# Varying a minibinder against CLPT1

A helical phenylalanine, with a leucine beside it, marks the binding site on CLPT1, a chloroplast Clp protease subunit from Arabidopsis thaliana. Elsewhere the site mixes charged side chains with hydrophobic ones.

Target sequence: STVLNVPIAQPENGSSDKIPKWSARAIKSLAMGELEARKLKYPSTGTEAILMGILVEGTSTVAKFLRGNGVTLFKVRDETLSLLGKSDMYFFSPEHPPLTEPAQKAIAWAIDEKNKSDVDGELTTAYLLLGVWSQKDSAGRQILEKLGFNEDKAKEVEKSMNEDVDLSFKKQGQ

Starting 76-residue minibinder: NLLDRVDAILELIDKFFDAIPEYTRKAANKELDKIGKSLADLKKEIEKDPEGDEEAILLSDSLADFYKLVKDQFNQ

Predicted structure:
Amino acid sequence: STVLNVPIAQPENGSSDKIPKWSARAIKSLAMGELEARKLKYPSTGTEAILMGILVEGTSTVAKFLRGNGVTLFKVRDETLSLLGKSDMYFFSPEHPPLTEPAQKAIAWAIDEKNKSDVDGELTTAYLLLGVWSQKDSAGRQILEKLGFNEDKAKEVEKSMNEDVDLSFKKQGQ
Amino acid sequence: NLLDRVDAILELIDKFFDAIPEYTRKAANKELDKIGKSLADLKKEIEKDPEGDEEAILLSDSLADFYKLVKDQFNQ
Repeated sequence: STVLNVPIAQPENGSSDKIPKWSARAIKSLAMGELEARKLKYPSTGTEAILMGILVEGTSTVAKFLRGNGVTLFKVRDETLSLLGKSDMYFFSPEHPPLTEPAQKAIAWAIDEKNKSDVDGELTTAYLLLGVWSQKDSAGRQILEKLGFNEDKAKEVEKSMNEDVDLSFKKQGQ
Repeated sequence: NLLDRVDAILELIDKFFDAIPEYTRKAANKELDKIGKSLADLKKEIEKDPEGDEEAILLSDSLADFYKLVKDQFNQ
């Protein structure tokens, strides 16, 4: 057992035997997202927390892409507090805040998309980000939109779904 | 400057996790100590200007929490 054994939606009893292998960066991003929810004293880990975890992990292609487009941890955290408010659970915050329904659906989306893929490889952080994007009413999606992320940028992320390469190598400064 | 230090720490963490199947427990703890020292040095630089780089400050806090989690697992 490693520190990276975060709660991931996994089928049990009567489910598919095939679970895609997660990249180390994607696993770290989820673990770091849970810790961000804990730091804010939220009772659960939402899509906004997953987004913050991607930015804390920082080395994935999509984390670099987000930062290069102005989606930084500071801005996401600030928008999270504006949208969801400050928590009053100082004394009783869960050590492992469970995933919200939209966060579970984001992860399920990522797993389903990897399983549909014809390309061998790991479930990368790009799948996780696009999973958050797919949850149209969730806080993570709303924050991405507020900070300028859109369908064109989501299409750029799709190019890196099966490789963990730096998107900014293509002169993303425009 | 502070974000460059954060990026260096992120690369150390990334390399640590890429190499973890090859490490003995003693070697892994030695590499974790390097990460811990880098985080401590970053915290000292932030304390010199605690209102300076908001992004670096938040990342430093988050990485320290993550480092503690990883370190505790290896010291069980």

All structures and binding effects here were computed, not measured, and may be mistaken.

The binder met the target with helices 1 and 3. Each variant changed binder residues in the incumbent, the best design so far, and was compared with it.

1. With tryptophan in place of Asp14 and Leu69, asparagine in place of Glu55 and isoleucine in place of Val70, predicted binding fell sharply. Asp14 had formed salt bridges with target Arg25 and Lys28, Glu55 had hydrogen-bonded to the backbone of target Leu73 and Phe74, and Leu69 and Val70 had touched target Val3. No reliable pose emerged, and no single change could be blamed.

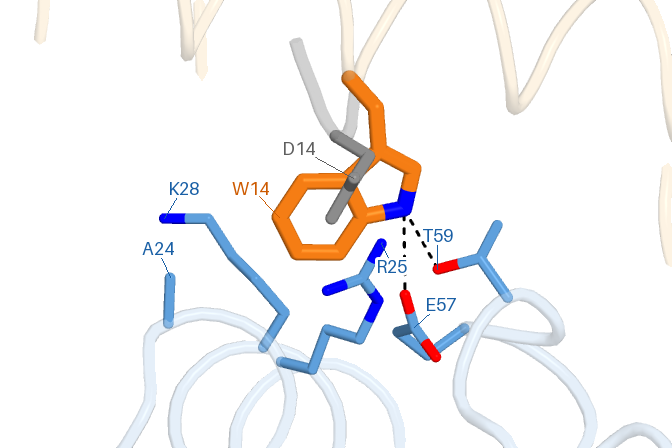
Tryptophan in place of Asp14, with the old side chain gray, the new one orange and target residues, including Arg25 and Lys28, blue. Only one of the repeated predictions is pictured each time, with dashes for its possible hydrogen bonds; the text follows the consensus of the predictions, so the two can differ.

2. In the variant with asparagine in place of Asp14 and aspartate in place of Glu55, the modelled interaction was preserved. Asn14 traded the salt bridges for hydrogen bonds to target Lys28 and Thr59. The shorter Asp55 kept the backbone hydrogen bonds but no longer rested against target Thr72 and Leu73. The incumbent stayed.

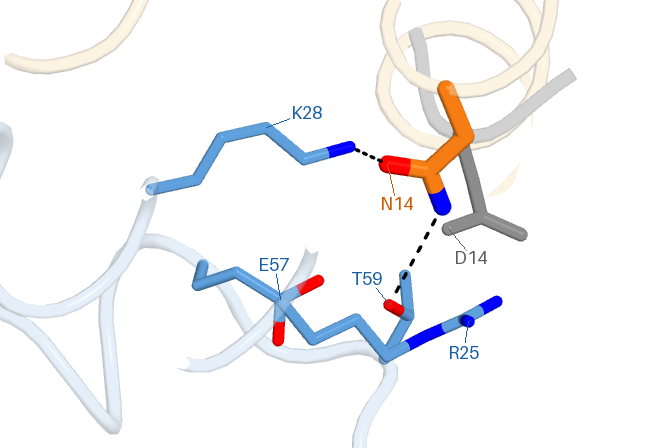
Asparagine in place of Asp14, with target Arg25, Lys28, Glu57 and Thr59.

3. The predicted outcome of asparagine in place of Asp14 and glutamine in place of Glu54 was a loss. Asn14 bonded as in the previous variant, and Gln54, in helix 3, lay against target Phe74 as the glutamate had. Binder Leu10 and Leu58 slipped off target Gly58 and Leu73 respectively, which may have contributed.

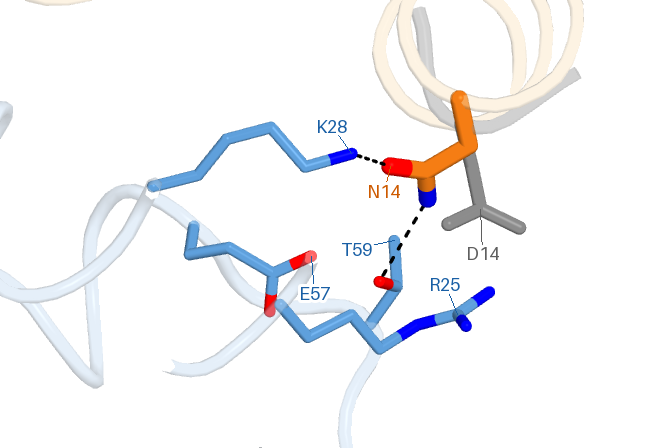
Asparagine in place of Asp14, among target Arg25, Lys28, Glu57 and Thr59.

4. Taken alone, serine in place of Gln73 was predicted to bind about as tightly as the incumbent, and was not kept. Gln73, late in helix 3, had touched target Thr2 and Val3 and hydrogen-bonded to the latter's backbone. Serine made no lasting contact, suggesting these interactions were dispensable.

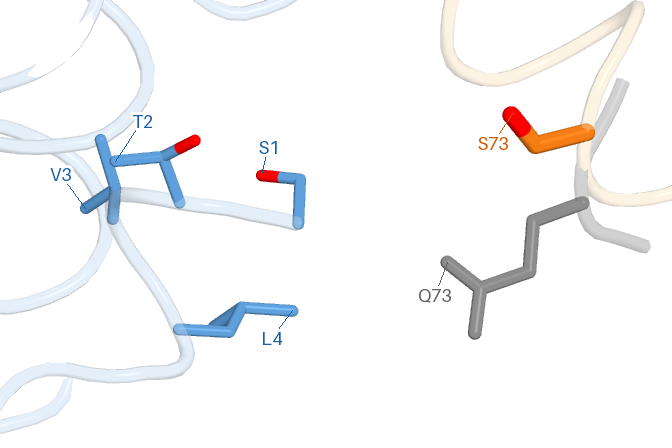
Serine in place of Gln73, with target Ser1 through Leu4.

5. With methionine in place of Glu54, glutamine in place of Glu55, threonine in place of Leu58 and isoleucine in place of Gln73, the binder was expected to bind far less tightly. The original residues at 54, 55 and 58 had all engaged target Phe74 or its neighbours. Disturbing them together may explain why no dependable pose remained.

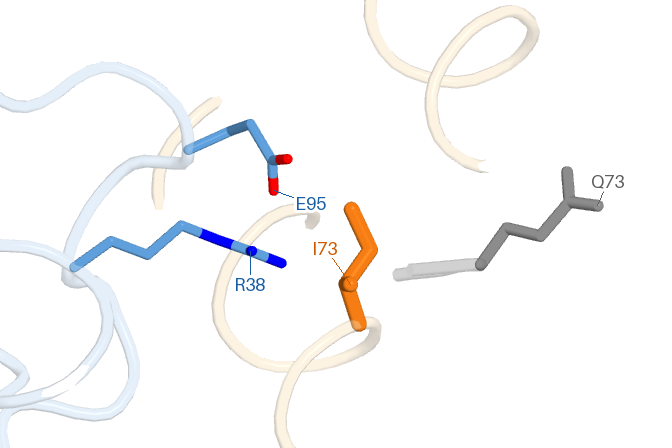
Isoleucine in place of Gln73, binders overlaid, with target Arg38 and Glu95.

6. With glutamate in place of Gln73, predicted binding stayed put, as did the incumbent. Glu73 gave up target Val3 but hydrogen-bonded to target Thr2 and touched Leu4 in the same loop, again suggesting a tolerant position.

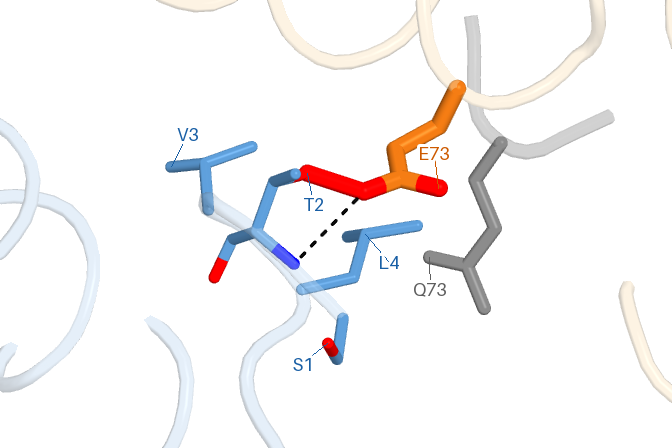
Glutamate in place of Gln73, with target Ser1 through Leu4.

7. In the variant with glutamine in place of Glu55, the computed interaction was greatly weakened. The binder could no longer be placed with confidence. Glutamine is about the size of glutamate but neutral, so the backbone at target Leu73 and Phe74 probably favored a charged hydrogen-bond acceptor.

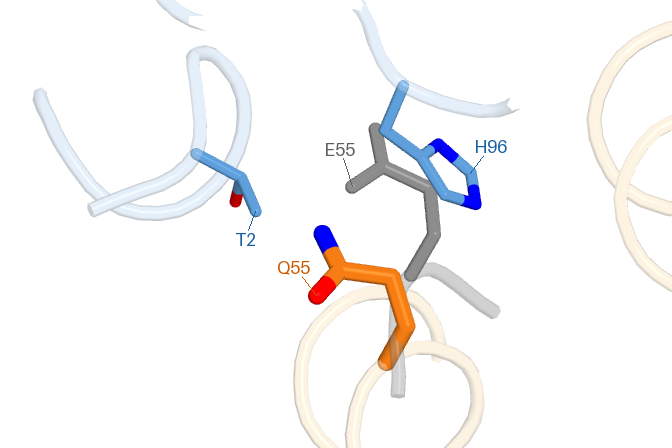
Glutamine in place of Glu55, binders overlaid, with target Thr2 and His96.

8. The predicted outcome of asparagine in place of Asp14, by itself, was an improvement, making this the incumbent. Despite its salt bridges, this helix 1 aspartate had sat near the negative target Glu57. Asparagine hydrogen-bonded to target Lys28 and Thr59, presumably without that repulsion. In hindsight, Asp55 and Gln54 had probably offset this gain in variants 2 and 3.

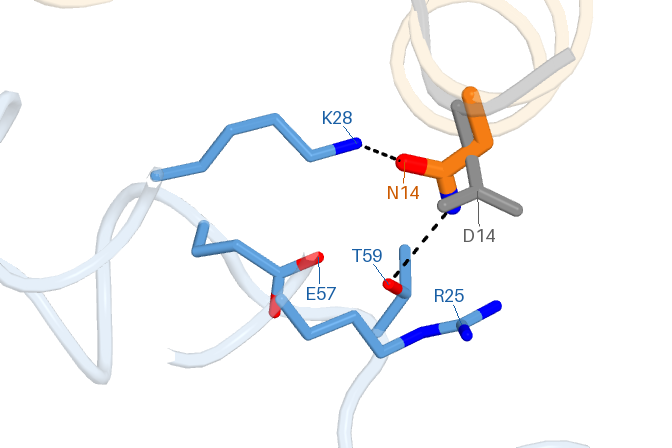
Asparagine in place of Asp14, beside target Arg25, Lys28, Glu57 and Thr59.

9. On its own, leucine in place of Ile20 was predicted to match the incumbent, and was set aside. Neither side chain at this helix 1 position held a steady contact with the target.

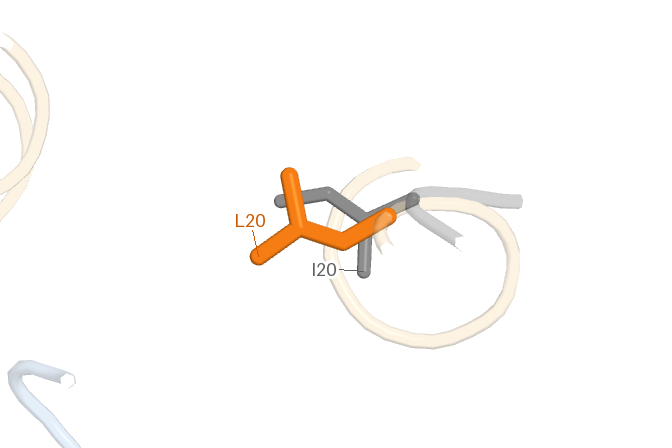
Leucine in place of Ile20, with no target residue near enough to draw.

10. Given leucine in place of Phe17, tyrosine in place of Glu55, glutamine in place of Asp65 and methionine in place of Phe66, the binder was expected to hold far more weakly. Phe17 had leaned on target Lys28, Asp65 had paired with target Lys39, and Phe66 had covered target Met32 and Leu35. The new pose was uncertain, and losing the carboxylate at 55 might alone have sufficed.

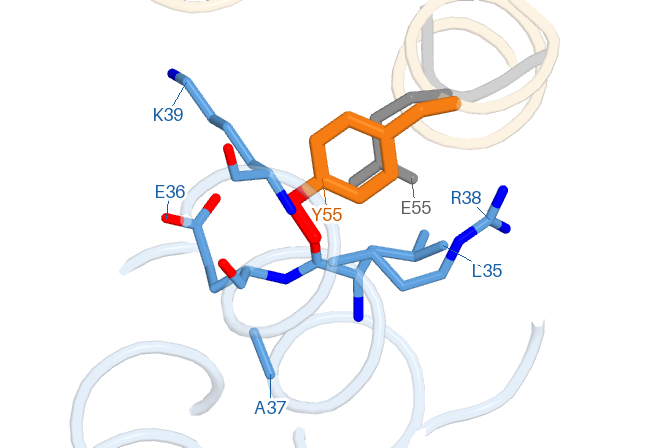
Tyrosine in place of Glu55, binders overlaid, with target Leu35 through Lys39.

11. With tryptophan in place of Asn14 and Asp61, and phenylalanine in place of Leu58 and Leu59, predicted binding dropped steeply. Both leucines had nestled against target Leu73, Asn14 had supplied hydrogen bonds, and Asp61 had only grazed target Lys39. The bulky rings may have crowded the interface, though there was no trustworthy pose to confirm it.

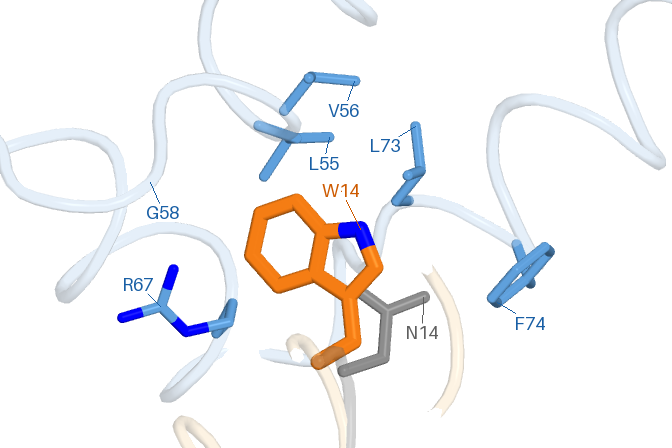
Tryptophan in place of Asn14, binders overlaid, with target residues including Val56, Arg67 and Leu73.

12. In the variant with arginine in place of Lys71, the modelled interaction was preserved. This helix 3 change kept the positive charge, and neither residue consistently reached the target. The incumbent stood.

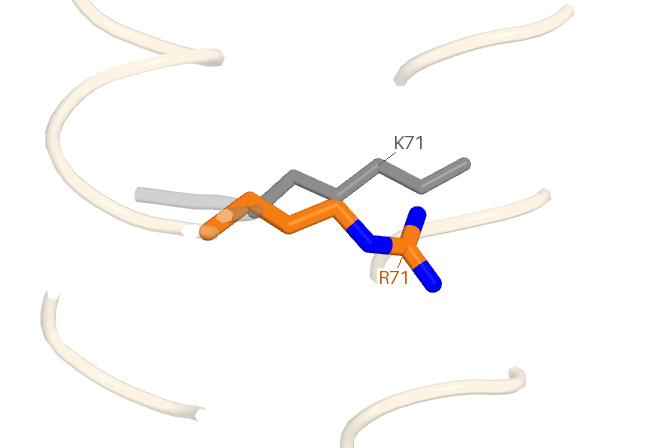
Arginine in place of Lys71, with no target residue near enough to draw.

13. The computed outcome of valine in place of Glu55 and arginine in place of Leu58 was a large loss. No convincing pose emerged. Valine's side chain cannot hydrogen-bond, and arginine probably suited poorly a spot where leucine had met target Leu73, Phe74 and the positive Arg77.

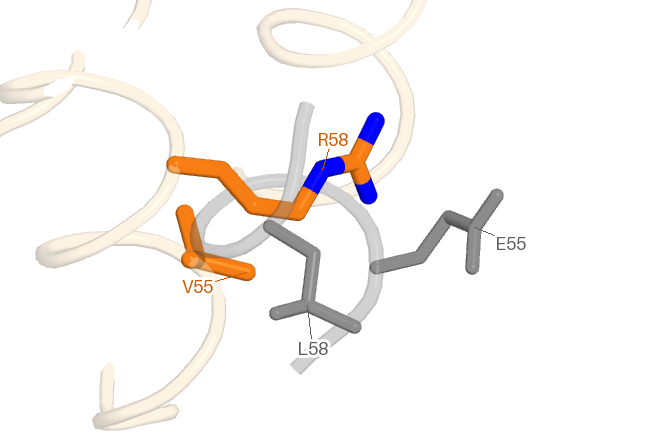
Valine in place of Glu55 and arginine in place of Leu58, binders overlaid, with no target residue near enough to draw.

14. Taken together, aspartate in place of Phe66 and valine in place of the binder's own Phe74 were predicted to bind far less tightly than the incumbent. The pose shifted. Asp66 paired with target Lys28 but lay near target Glu57, while Val74, at a previously unengaged position, touched target Phe169. Losing the ring over target Met32 and Leu35 was a plausible cause, though it was not tested separately.

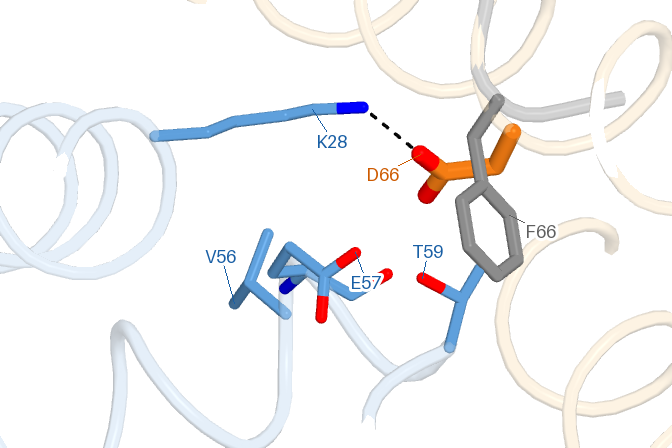
Aspartate in place of Phe66, binders overlaid, with target Lys28, Val56, Glu57 and Thr59.

15. With methionine in place of Leu3 and glutamine in place of Leu10, the binder was expected to bind more tightly, and became the incumbent. Met3 reached target Arg67, whereas Leu3 had lacked a steady partner. Gln10 stayed against target Glu57 and Gly58, left target Thr59, and hydrogen-bonded to the backbone of target Val56, which leucine's side chain could not do. Either helix 1 change, or both, may have helped.

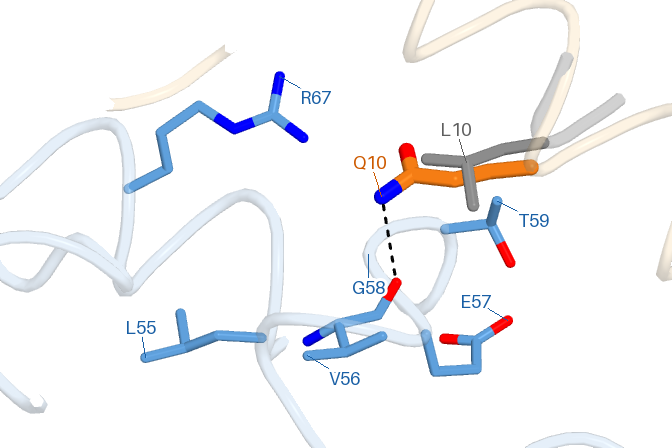
Glutamine in place of Leu10, with target Leu55 through Thr59 and Arg67.

16. With lysine in place of Pro21, alanine in place of Glu22, arginine in place of Asn29 and glutamine in place of Glu54, predicted binding went up, and all were kept. Positions 21, 22 and 29 had no stable target contact before or after, and position 54 still touched target Phe74. Elsewhere, binder Asp61 gained a salt bridge with target Lys39, and binder Leu63 met target Val56. The changed residues' own contacts did not explain the gain, and Gln54 had earlier accompanied a loss.

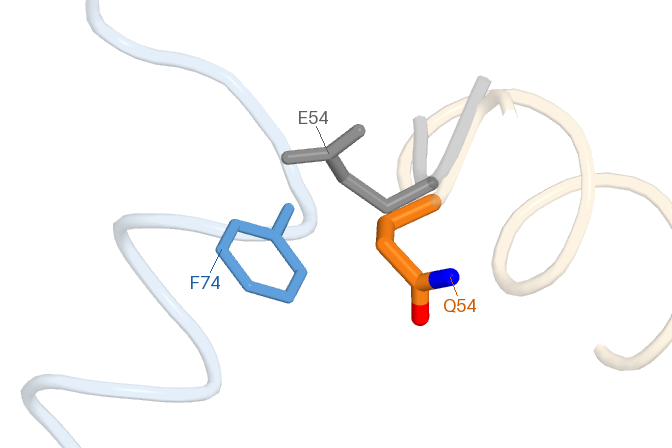
Glutamine in place of Glu54, with target Phe74.

That last variant was the best overall, with a confidently modelled interface and predicted binding far better than the start's.

Final sequence: NLMDRVDAIQELINKFFDAIKAYTRKAARKELDKIGKSLADLKKEIEKDPEGDQEAILLSDSLADFYKLVKDQFNQ

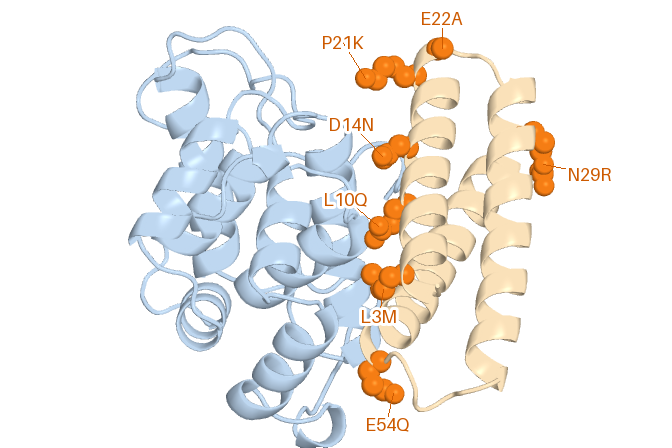
The final complex, with the target pale blue, the binder pale orange and side chains that differ from the start as orange spheres.

## What the target wants

The predictions most clearly favored a carboxylate at binder position 55, preferably glutamate, facing the backbone of target Leu73 and Phe74. At binder position 14 they preferred neutral asparagine to aspartate, near target Lys28 and Glu57.

Evidence from combined changes was less direct. It favored binder leucines at 58 and 59 against target Leu73, Phe66 over target Met32 and Leu35, and Met3 together with Gln10. The best design also paired binder Asp7 with target Arg67, and Asp61 and Asp65 with target Lys39. Binder positions 20, 71 and 73 tolerated the single changes tried.

The predictions argued against a neutral residue at binder position 55 and, more tentatively, against charges at 58 or 66 and bulky aromatic rings at 14, 58, 59 and 61.